# Reading a nanobody interface with a CARDB domain-containing protein

The target, a CARDB domain-containing protein from Thermaceae: MRILHVCTGVMLMATSGLALQSPYHLKVLSWSCQLSPRDAWVRGTVRNIGDRPLQDVRASARVLGRGLRVATNSAPIRARILRPGETASFSVRVPTYFDSKRRCELGFRNPALIQIASLIPDPR

The starting nanobody: EVQLVESGGGLVQPGRSLTLSCAASGFTLRFDSMGWYRQAPGKQRELVAAIMDDATYYADSVKGRFTISRDNAKNSIYLQMNSLRPEDTALYYCARSRFGSRSGLPVWGQGTQVTVSS

In silico complex, binder last:
Amino acid sequence: MRILHVCTGVMLMATSGLALQSPYHLKVLSWSCQLSPRDAWVRGTVRNIGDRPLQDVRASARVLGRGLRVATNSAPIRARILRPGETASFSVRVPTYFDSKRRCELGFRNPALIQIASLIPDPR
Amino acid sequence: EVQLVESGGGLVQPGRSLTLSCAASGFTLRFDSMGWYRQAPGKQRELVAAIMDDATYYADSVKGRFTISRDNAKNSIYLQMNSLRPEDTALYYCARSRFGSRSGLPVWGQGTQVTVSS
Repeated sequence: MRILHVCTGVMLMATSGLALQSPYHLKVLSWSCQLSPRDAWVRGTVRNIGDRPLQDVRASARVLGRGLRVATNSAPIRARILRPGETASFSVRVPTYFDSKRRCELGFRNPALIQIASLIPDPR
Repeated sequence: EVQLVESGGGLVQPGRSLTLSCAASGFTLRFDSMGWYRQAPGKQRELVAAIMDDATYYADSVKGRFTISRDNAKNSIYLQMNSLRPEDTALYYCARSRFGSRSGLPVWGQGTQVTVSS
């Protein structure tokens, strides 16, 4: 990020070697993508690792197929309000119109369509 | 390397229009969440408009006056600002929220100044 020189300075500032706050608000504990002939199911659990409650979070999933084919869907996580430290499950069904499924991608967004900064491991 | 470059800002009279542009390089805009933010002196940066796929979002203060759009061929987003008011005066930023691993960390442009005054 071109304007991120401020973040570098913050990381060097007088936190005195104490634990630094993560810029991420969510951490996915685990997730999987189960592919079938007519859809994919993206399921997992996510934790609020920030310091503010998050409302109306949606899990967004993308299924990538051959030839740049993409199918997407989203669903609410299973908590209307996810408070700091709390965990919620999510399950997103992505109907597909193609059978050459390659991989799945996961993200989280707020009602304003903004992706929420998230740590997302490789799927199981 | 991901970069965002804003342009189109300027000084205009109230009631006039401006179009802001944000050119992206180092990534494809399709499927990412992109937004316009603004920051007036002494205020916090606020979301003005966002676009993801074909869905759009607008802050209440700009609904009906501003329109966000995307041109995938030019890898750019735009903000059409109509009926400008003095309170729209701000530094306007384009930002991208990435989808996937370590998603959601914004990439910011340098900003373009919009000043609305007599």

The site combines a strand surface, including target Ser60, Arg62 and Glu105 to Gly107, with loops around target Tyr24 and from target Pro111 to Ile120. Numbering is sequential along each chain, not by an antibody scheme, and residues are the binder's unless marked as the target's.

All structures and binding outcomes here are computed, not measured. Each mutant is compared with the parent sequence, the best design so far.

## 1. Position 104, CDR3

Q: Up, down or flat: predicted binding with asparagine in place of Gly104?

A: Flat, so glycine stays. Glycine only grazes target Gln115 to Ala117, while asparagine hydrogen-bonds to the backbone of target Ser118. But the pose shifts, Ser103 loses its own bond to that backbone, and Arg102 leaves target Tyr24. The effects may cancel.

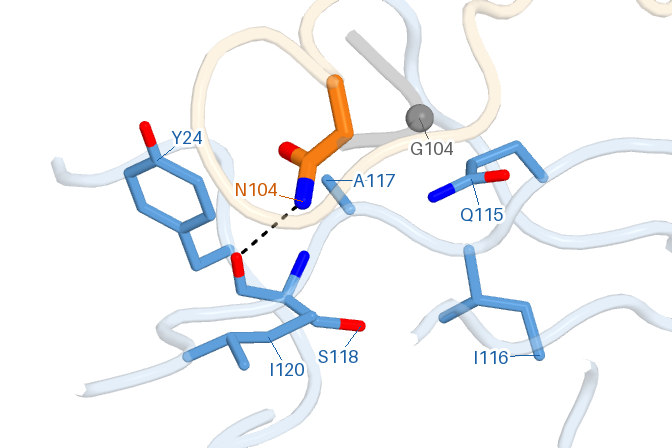
Asparagine (orange) in place of Gly104 (gray), with target residues including Tyr24 and Ser118 in blue. Only one of the repeated predictions is pictured each time, with dashes for its possible hydrogen bonds; only those that persist from model to model count as bonds in the text.

## 2. Position 97, CDR3

Q: Is histidine in place of Ser97 a gain, a loss or neutral for predicted binding?

A: A gain, and His97 is carried forward. Serine rests against target Gln115; histidine also reaches target Ile114. The ring probably fills this space better, although Met52 loses contact with target Leu113.

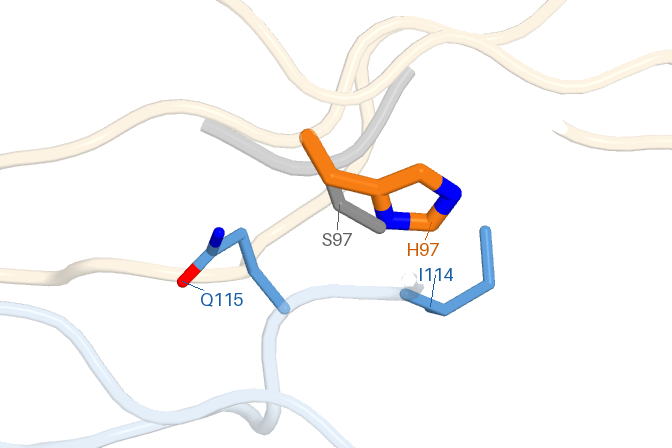
Histidine in place of Ser97, beside target Ile114 and Gln115.

## 3. Position 33, CDR1

Q: Our budget covers only mutants predicted to bind better. Does tyrosine in place of Ser33 qualify?

A: It doesn't; predicted binding falls sharply. Tyrosine lies along target Leu113 to Gln115 but gives up serine's hydrogen bond to the target Leu113 backbone. Contacts form elsewhere, yet Phe31, His97 and Phe99 all lose some packing, which suggests crowding.

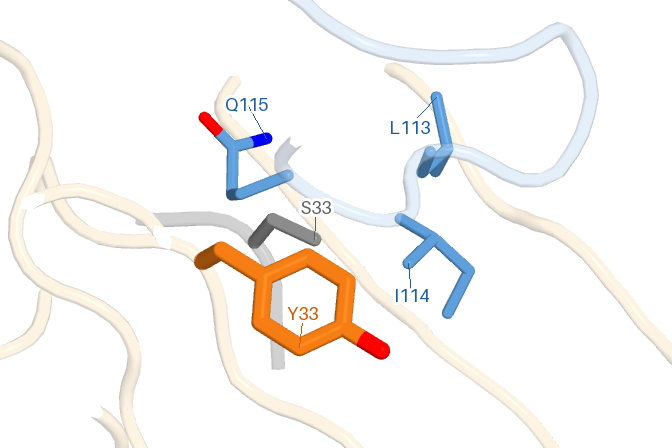
Tyrosine in place of Ser33, with target Leu113 to Gln115.

## 4. Position 50, CDR2

Q: Would you expect tighter or looser binding with tyrosine in place of Ala50?

A: Far looser, by the prediction. Alanine just brushes target Ala112 to Ile114. There may be no room for a ring, but the mutant cannot be placed reliably, so contacts cannot confirm this.

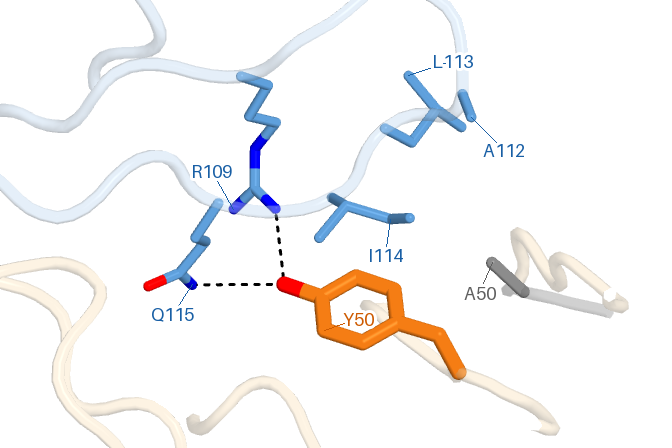
Tyrosine in place of Ala50, with target Arg109 and Ala112 to Gln115.

## 5. Position 33, CDR1

Q: Up, down or flat: modelled binding with alanine in place of Ser33?

A: Down. Without the hydroxyl, the bond to the target Leu113 backbone disappears and contact with target Gln115 fades. Alanine and tyrosine both lose that bond, so serine's value probably goes beyond being small.

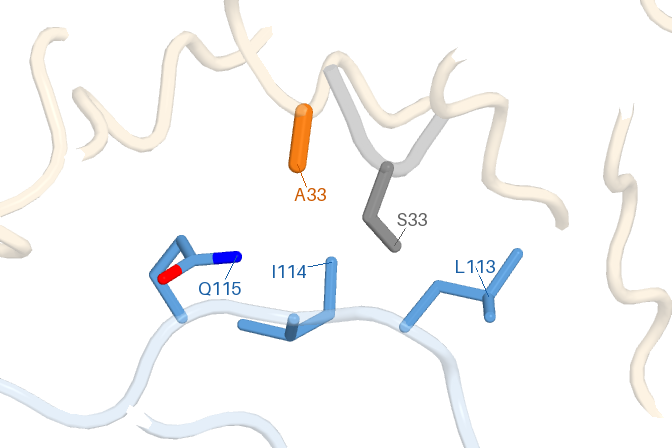
Alanine in place of Ser33, with target Leu113 to Gln115.

## 6. Position 101, CDR3

Q: How would you label asparagine in place of Ser101: gain, loss or neutral?

A: A predicted gain, and Asn101 joins the parent sequence. Serine hardly reaches target Ile120, whereas the longer amide sits against it and hydrogen-bonds to its backbone. New bonds from Ser33 to target Gln115, and between the backbones of Arg102 and target Ser118, may also help.

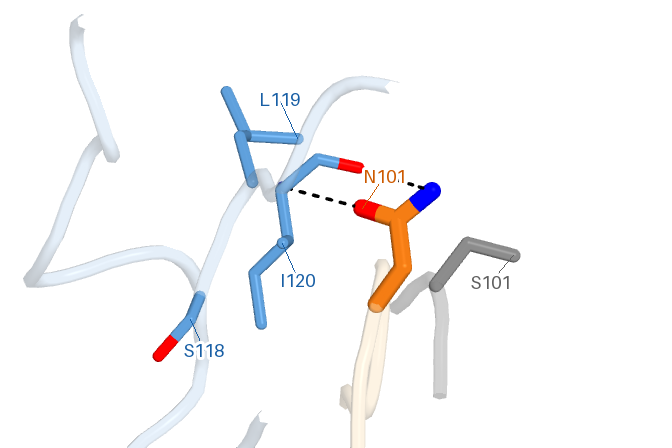
Asparagine in place of Ser101, with target Ser118 to Ile120.

## 7. Position 57, CDR2

Q: If we pay only for improved binding, does methionine in place of Tyr57 qualify?

A: No; computed binding drops steeply. Methionine touches target Ala112 and Leu113 as tyrosine does, but a flexible chain may support this loop less well than a flat ring. Elsewhere, Ser33 loses its bond to target Gln115, and Asn101 its packing against target Ile120.

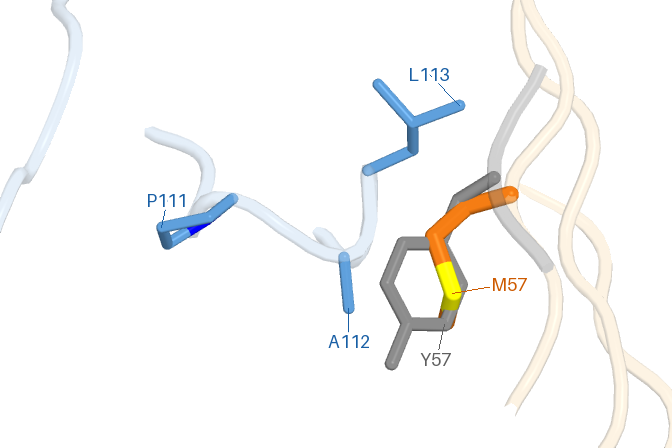
Methionine in place of Tyr57, with target Pro111 to Leu113.

## 8. Position 57, CDR2

Q: Could you tell me whether threonine in place of Tyr57 tightens or loosens predicted binding?

A: It loosens it greatly. Threonine also keeps target Ala112 and Leu113, with the same distant losses as methionine. The local contacts explain neither result, though both suggest that tyrosine's size or shape matters.

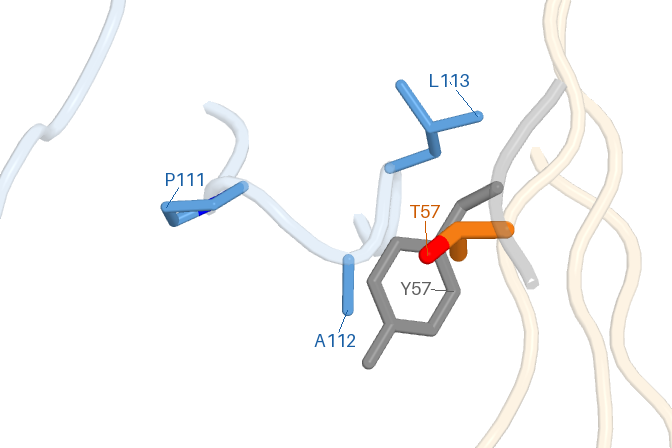
Threonine in place of Tyr57, with target Pro111 to Leu113.

## 9. Position 101, CDR3

Q: Up, down or flat: expected binding with aspartate in place of Asn101?

A: Down. Aspartate still touches target Ile120 but no longer bonds to its backbone, plausibly because a carboxylate cannot donate a hydrogen bond as an amide can. Neighbouring Arg102 also lets go of target Tyr24 and Ser118.

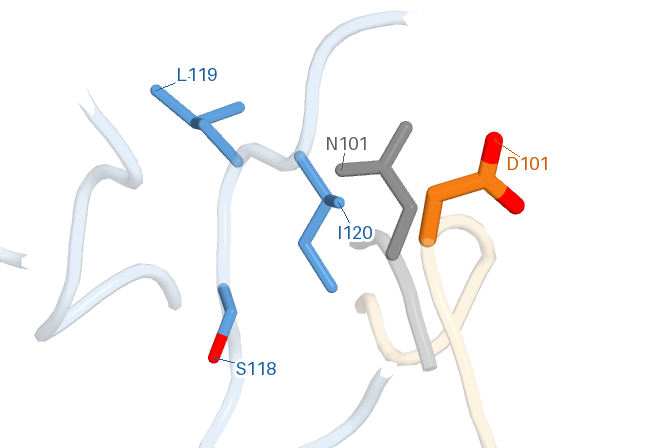
Aspartate in place of Asn101, with target Ser118 to Ile120.

## 10. Position 31, CDR1

Q: Gain, loss or neutral: which describes isoleucine in place of Phe31?

A: A large predicted loss. The main chain still bonds to target Arg62, but the ring's packing against target Arg62 and Val70 is gone, and Asn101 releases target Ile120. Hydrophobicity alone seems insufficient without an aromatic face.

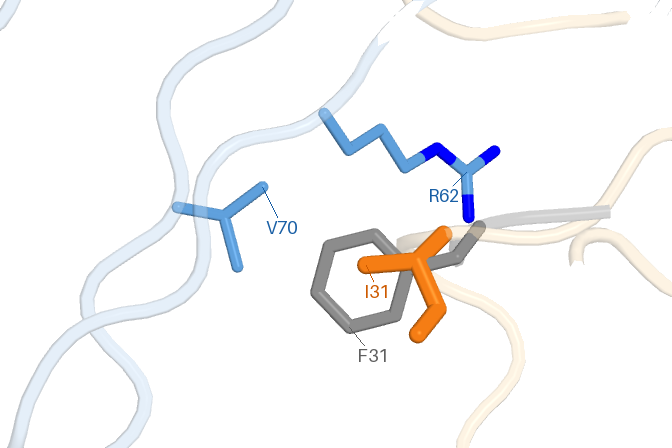
Isoleucine in place of Phe31, with target Arg62 and Val70.

## 11. Position 102, CDR3

Q: With funds only for better binders, does aspartate in place of Arg102 qualify?

A: It doesn't; modelled binding goes down. Arginine leans on target Tyr24 and pairs backbone to backbone with target Ser118. Aspartate trades these for a hydrogen bond to target Tyr24, while Asn101 loses its bond to target Ile120. The backbone bonds may be worth more.

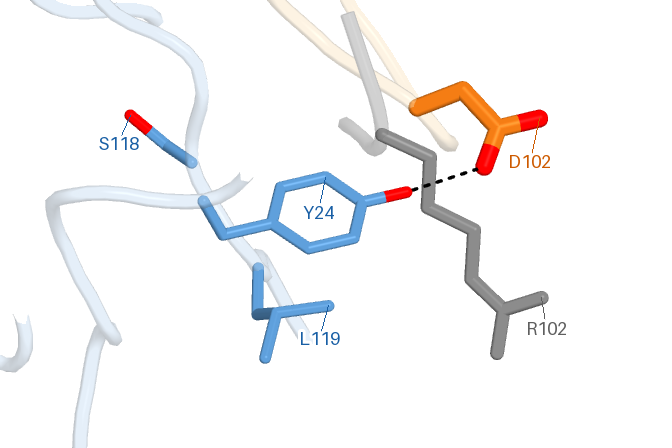
Aspartate in place of Arg102, with target Tyr24, Ser118 and Leu119.

## 12. Position 99, CDR3

Q: Would you say serine in place of Phe99 makes binding tighter or looser?

A: Much looser, as modelled. Phenylalanine spans target Ser60, Arg62, Glu105 to Gly107 and Gln115. Serine makes only a backbone bond with target Gln115, and the pose moves. New contacts elsewhere apparently cannot replace a ring bridging strands and loop.

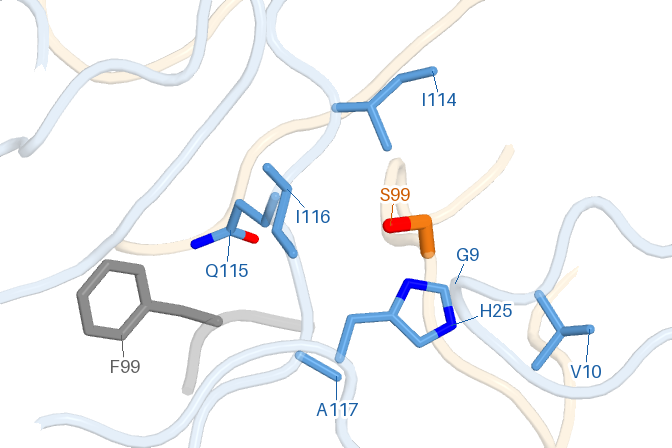
Serine in place of Phe99, with the old binder laid onto the new pose and target residues including Ile114 to Ala117.

## 13. Position 104, CDR3

Q: Up, down or flat: predicted binding with asparagine in place of Gly104 in the current parent sequence?

A: Up, and Asn104 is kept. Glycine has no steady contact; asparagine again bonds to the target Ser118 backbone. The pose shifts: Leu29 and Arg30 engage target Arg62, while Phe31 leaves target Val70 for target Ser60. The same change is neutral in mutant 1, so its benefit seems to depend on His97, Asn101 or both.

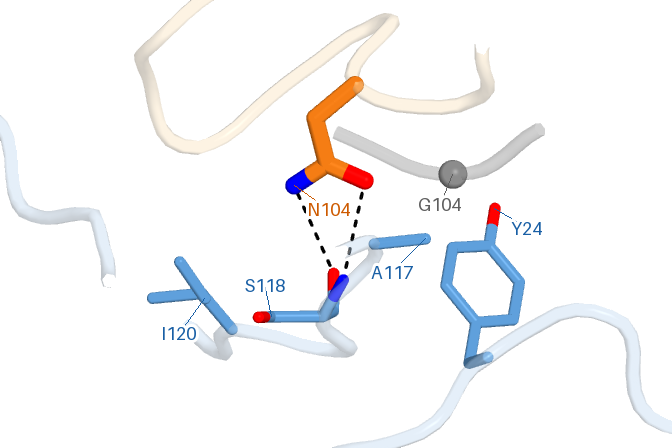
Asparagine in place of Gly104, with the old binder laid onto the new pose and target Tyr24, Ala117, Ser118 and Ile120.

## 14. Position 31, CDR1

Q: Is tryptophan in place of Phe31 a predicted gain, a loss or neutral?

A: Neutral, so Phe31 stays. Both rings cover target Ser60, Thr72 and Asn73. Tryptophan adds target Ala61, but Phe99 loses that same contact and Leu29 leaves target Arg62, so the extra bulk may merely redistribute packing.

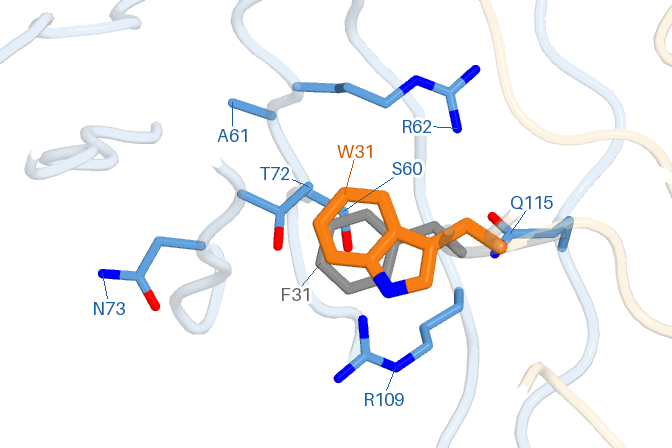
Tryptophan in place of Phe31, with target residues including Ser60 to Arg62, Thr72 and Asn73.

## 15. Position 104, CDR3

Q: Does tryptophan in place of Asn104 qualify for a budget reserved for improvements?

A: No; predicted binding falls a long way. The ring meets target Pro23, Tyr24 and Ala117 but forfeits the bond to target Ser118. The pose shifts and CDR1 returns to its earlier contacts. A compact hydrogen-bonding group appears to suit this spot better than bulk.

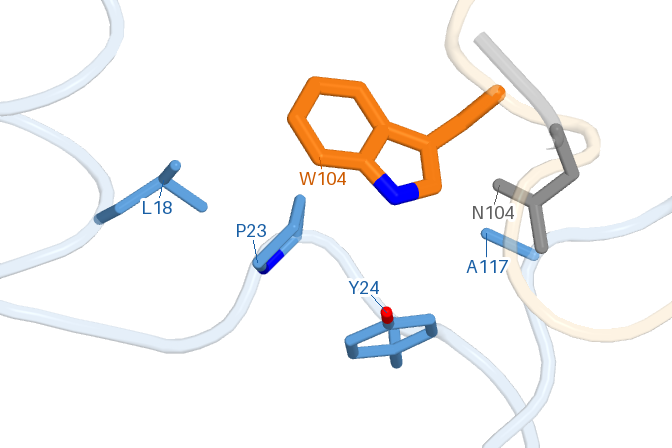
Tryptophan in place of Asn104, with the old binder laid onto the new pose and target Leu18, Pro23, Tyr24 and Ala117.

## 16. Position 50, CDR2

Q: Would you kindly judge isoleucine in place of Ala50: tighter or looser?

A: Far looser, the prediction says. Isoleucine presses on target Leu113 and Ile114, which alanine only skims, but the pose shifts. Leu29 and Arg30 lose target Arg62, and Phe31 loses target Ser60. As with tyrosine here, added bulk probably disturbs the fit.

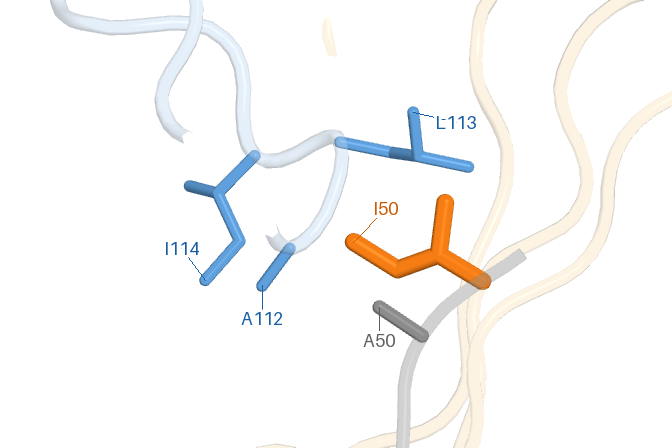
Isoleucine in place of Ala50, with target Ala112 to Ile114.

## What this target wants

The best design carries His97, Asn101 and Asn104: EVQLVESGGGLVQPGRSLTLSCAASGFTLRFDSMGWYRQAPGKQRELVAAIMDDATYYADSVKGRFTISRDNAKNSIYLQMNSLRPEDTALYYCARHRFGNRSNLPVWGQGTQVTVSS

It is predicted to bind far better than the starting nanobody, with a confidently modelled interface.

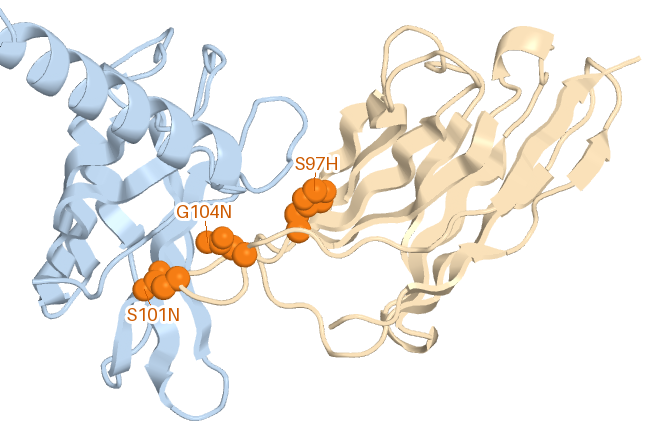
The whole final complex, with the target pale blue, the binder pale orange and the changed side chains as orange spheres.

Against the target's strands, the predictions favor aromatic rings: phenylalanine at 99, and phenylalanine or tryptophan at 31. Along target Ala112 to Gln115, they favor tyrosine at 57 and histidine at 97 for packing, a small alanine at 50, and serine at 33 to bond with the target backbone.

In CDR3 they favor neutral amides that reach the target's main chain. In the best design, Asn104 bonds to target Ser118, while Asn101 rests against target Ile120 and now bonds to target Leu106. Arginine fares better than aspartate at 102, though that comparison precedes the pose shift, after which it lies near the like-charged target Arg103.

The predictions argue against bulk at 33, 50 and 104, aspartate at 101 or 102, removing the hydroxyl at 33, and giving up the rings at 31, 57 and 99.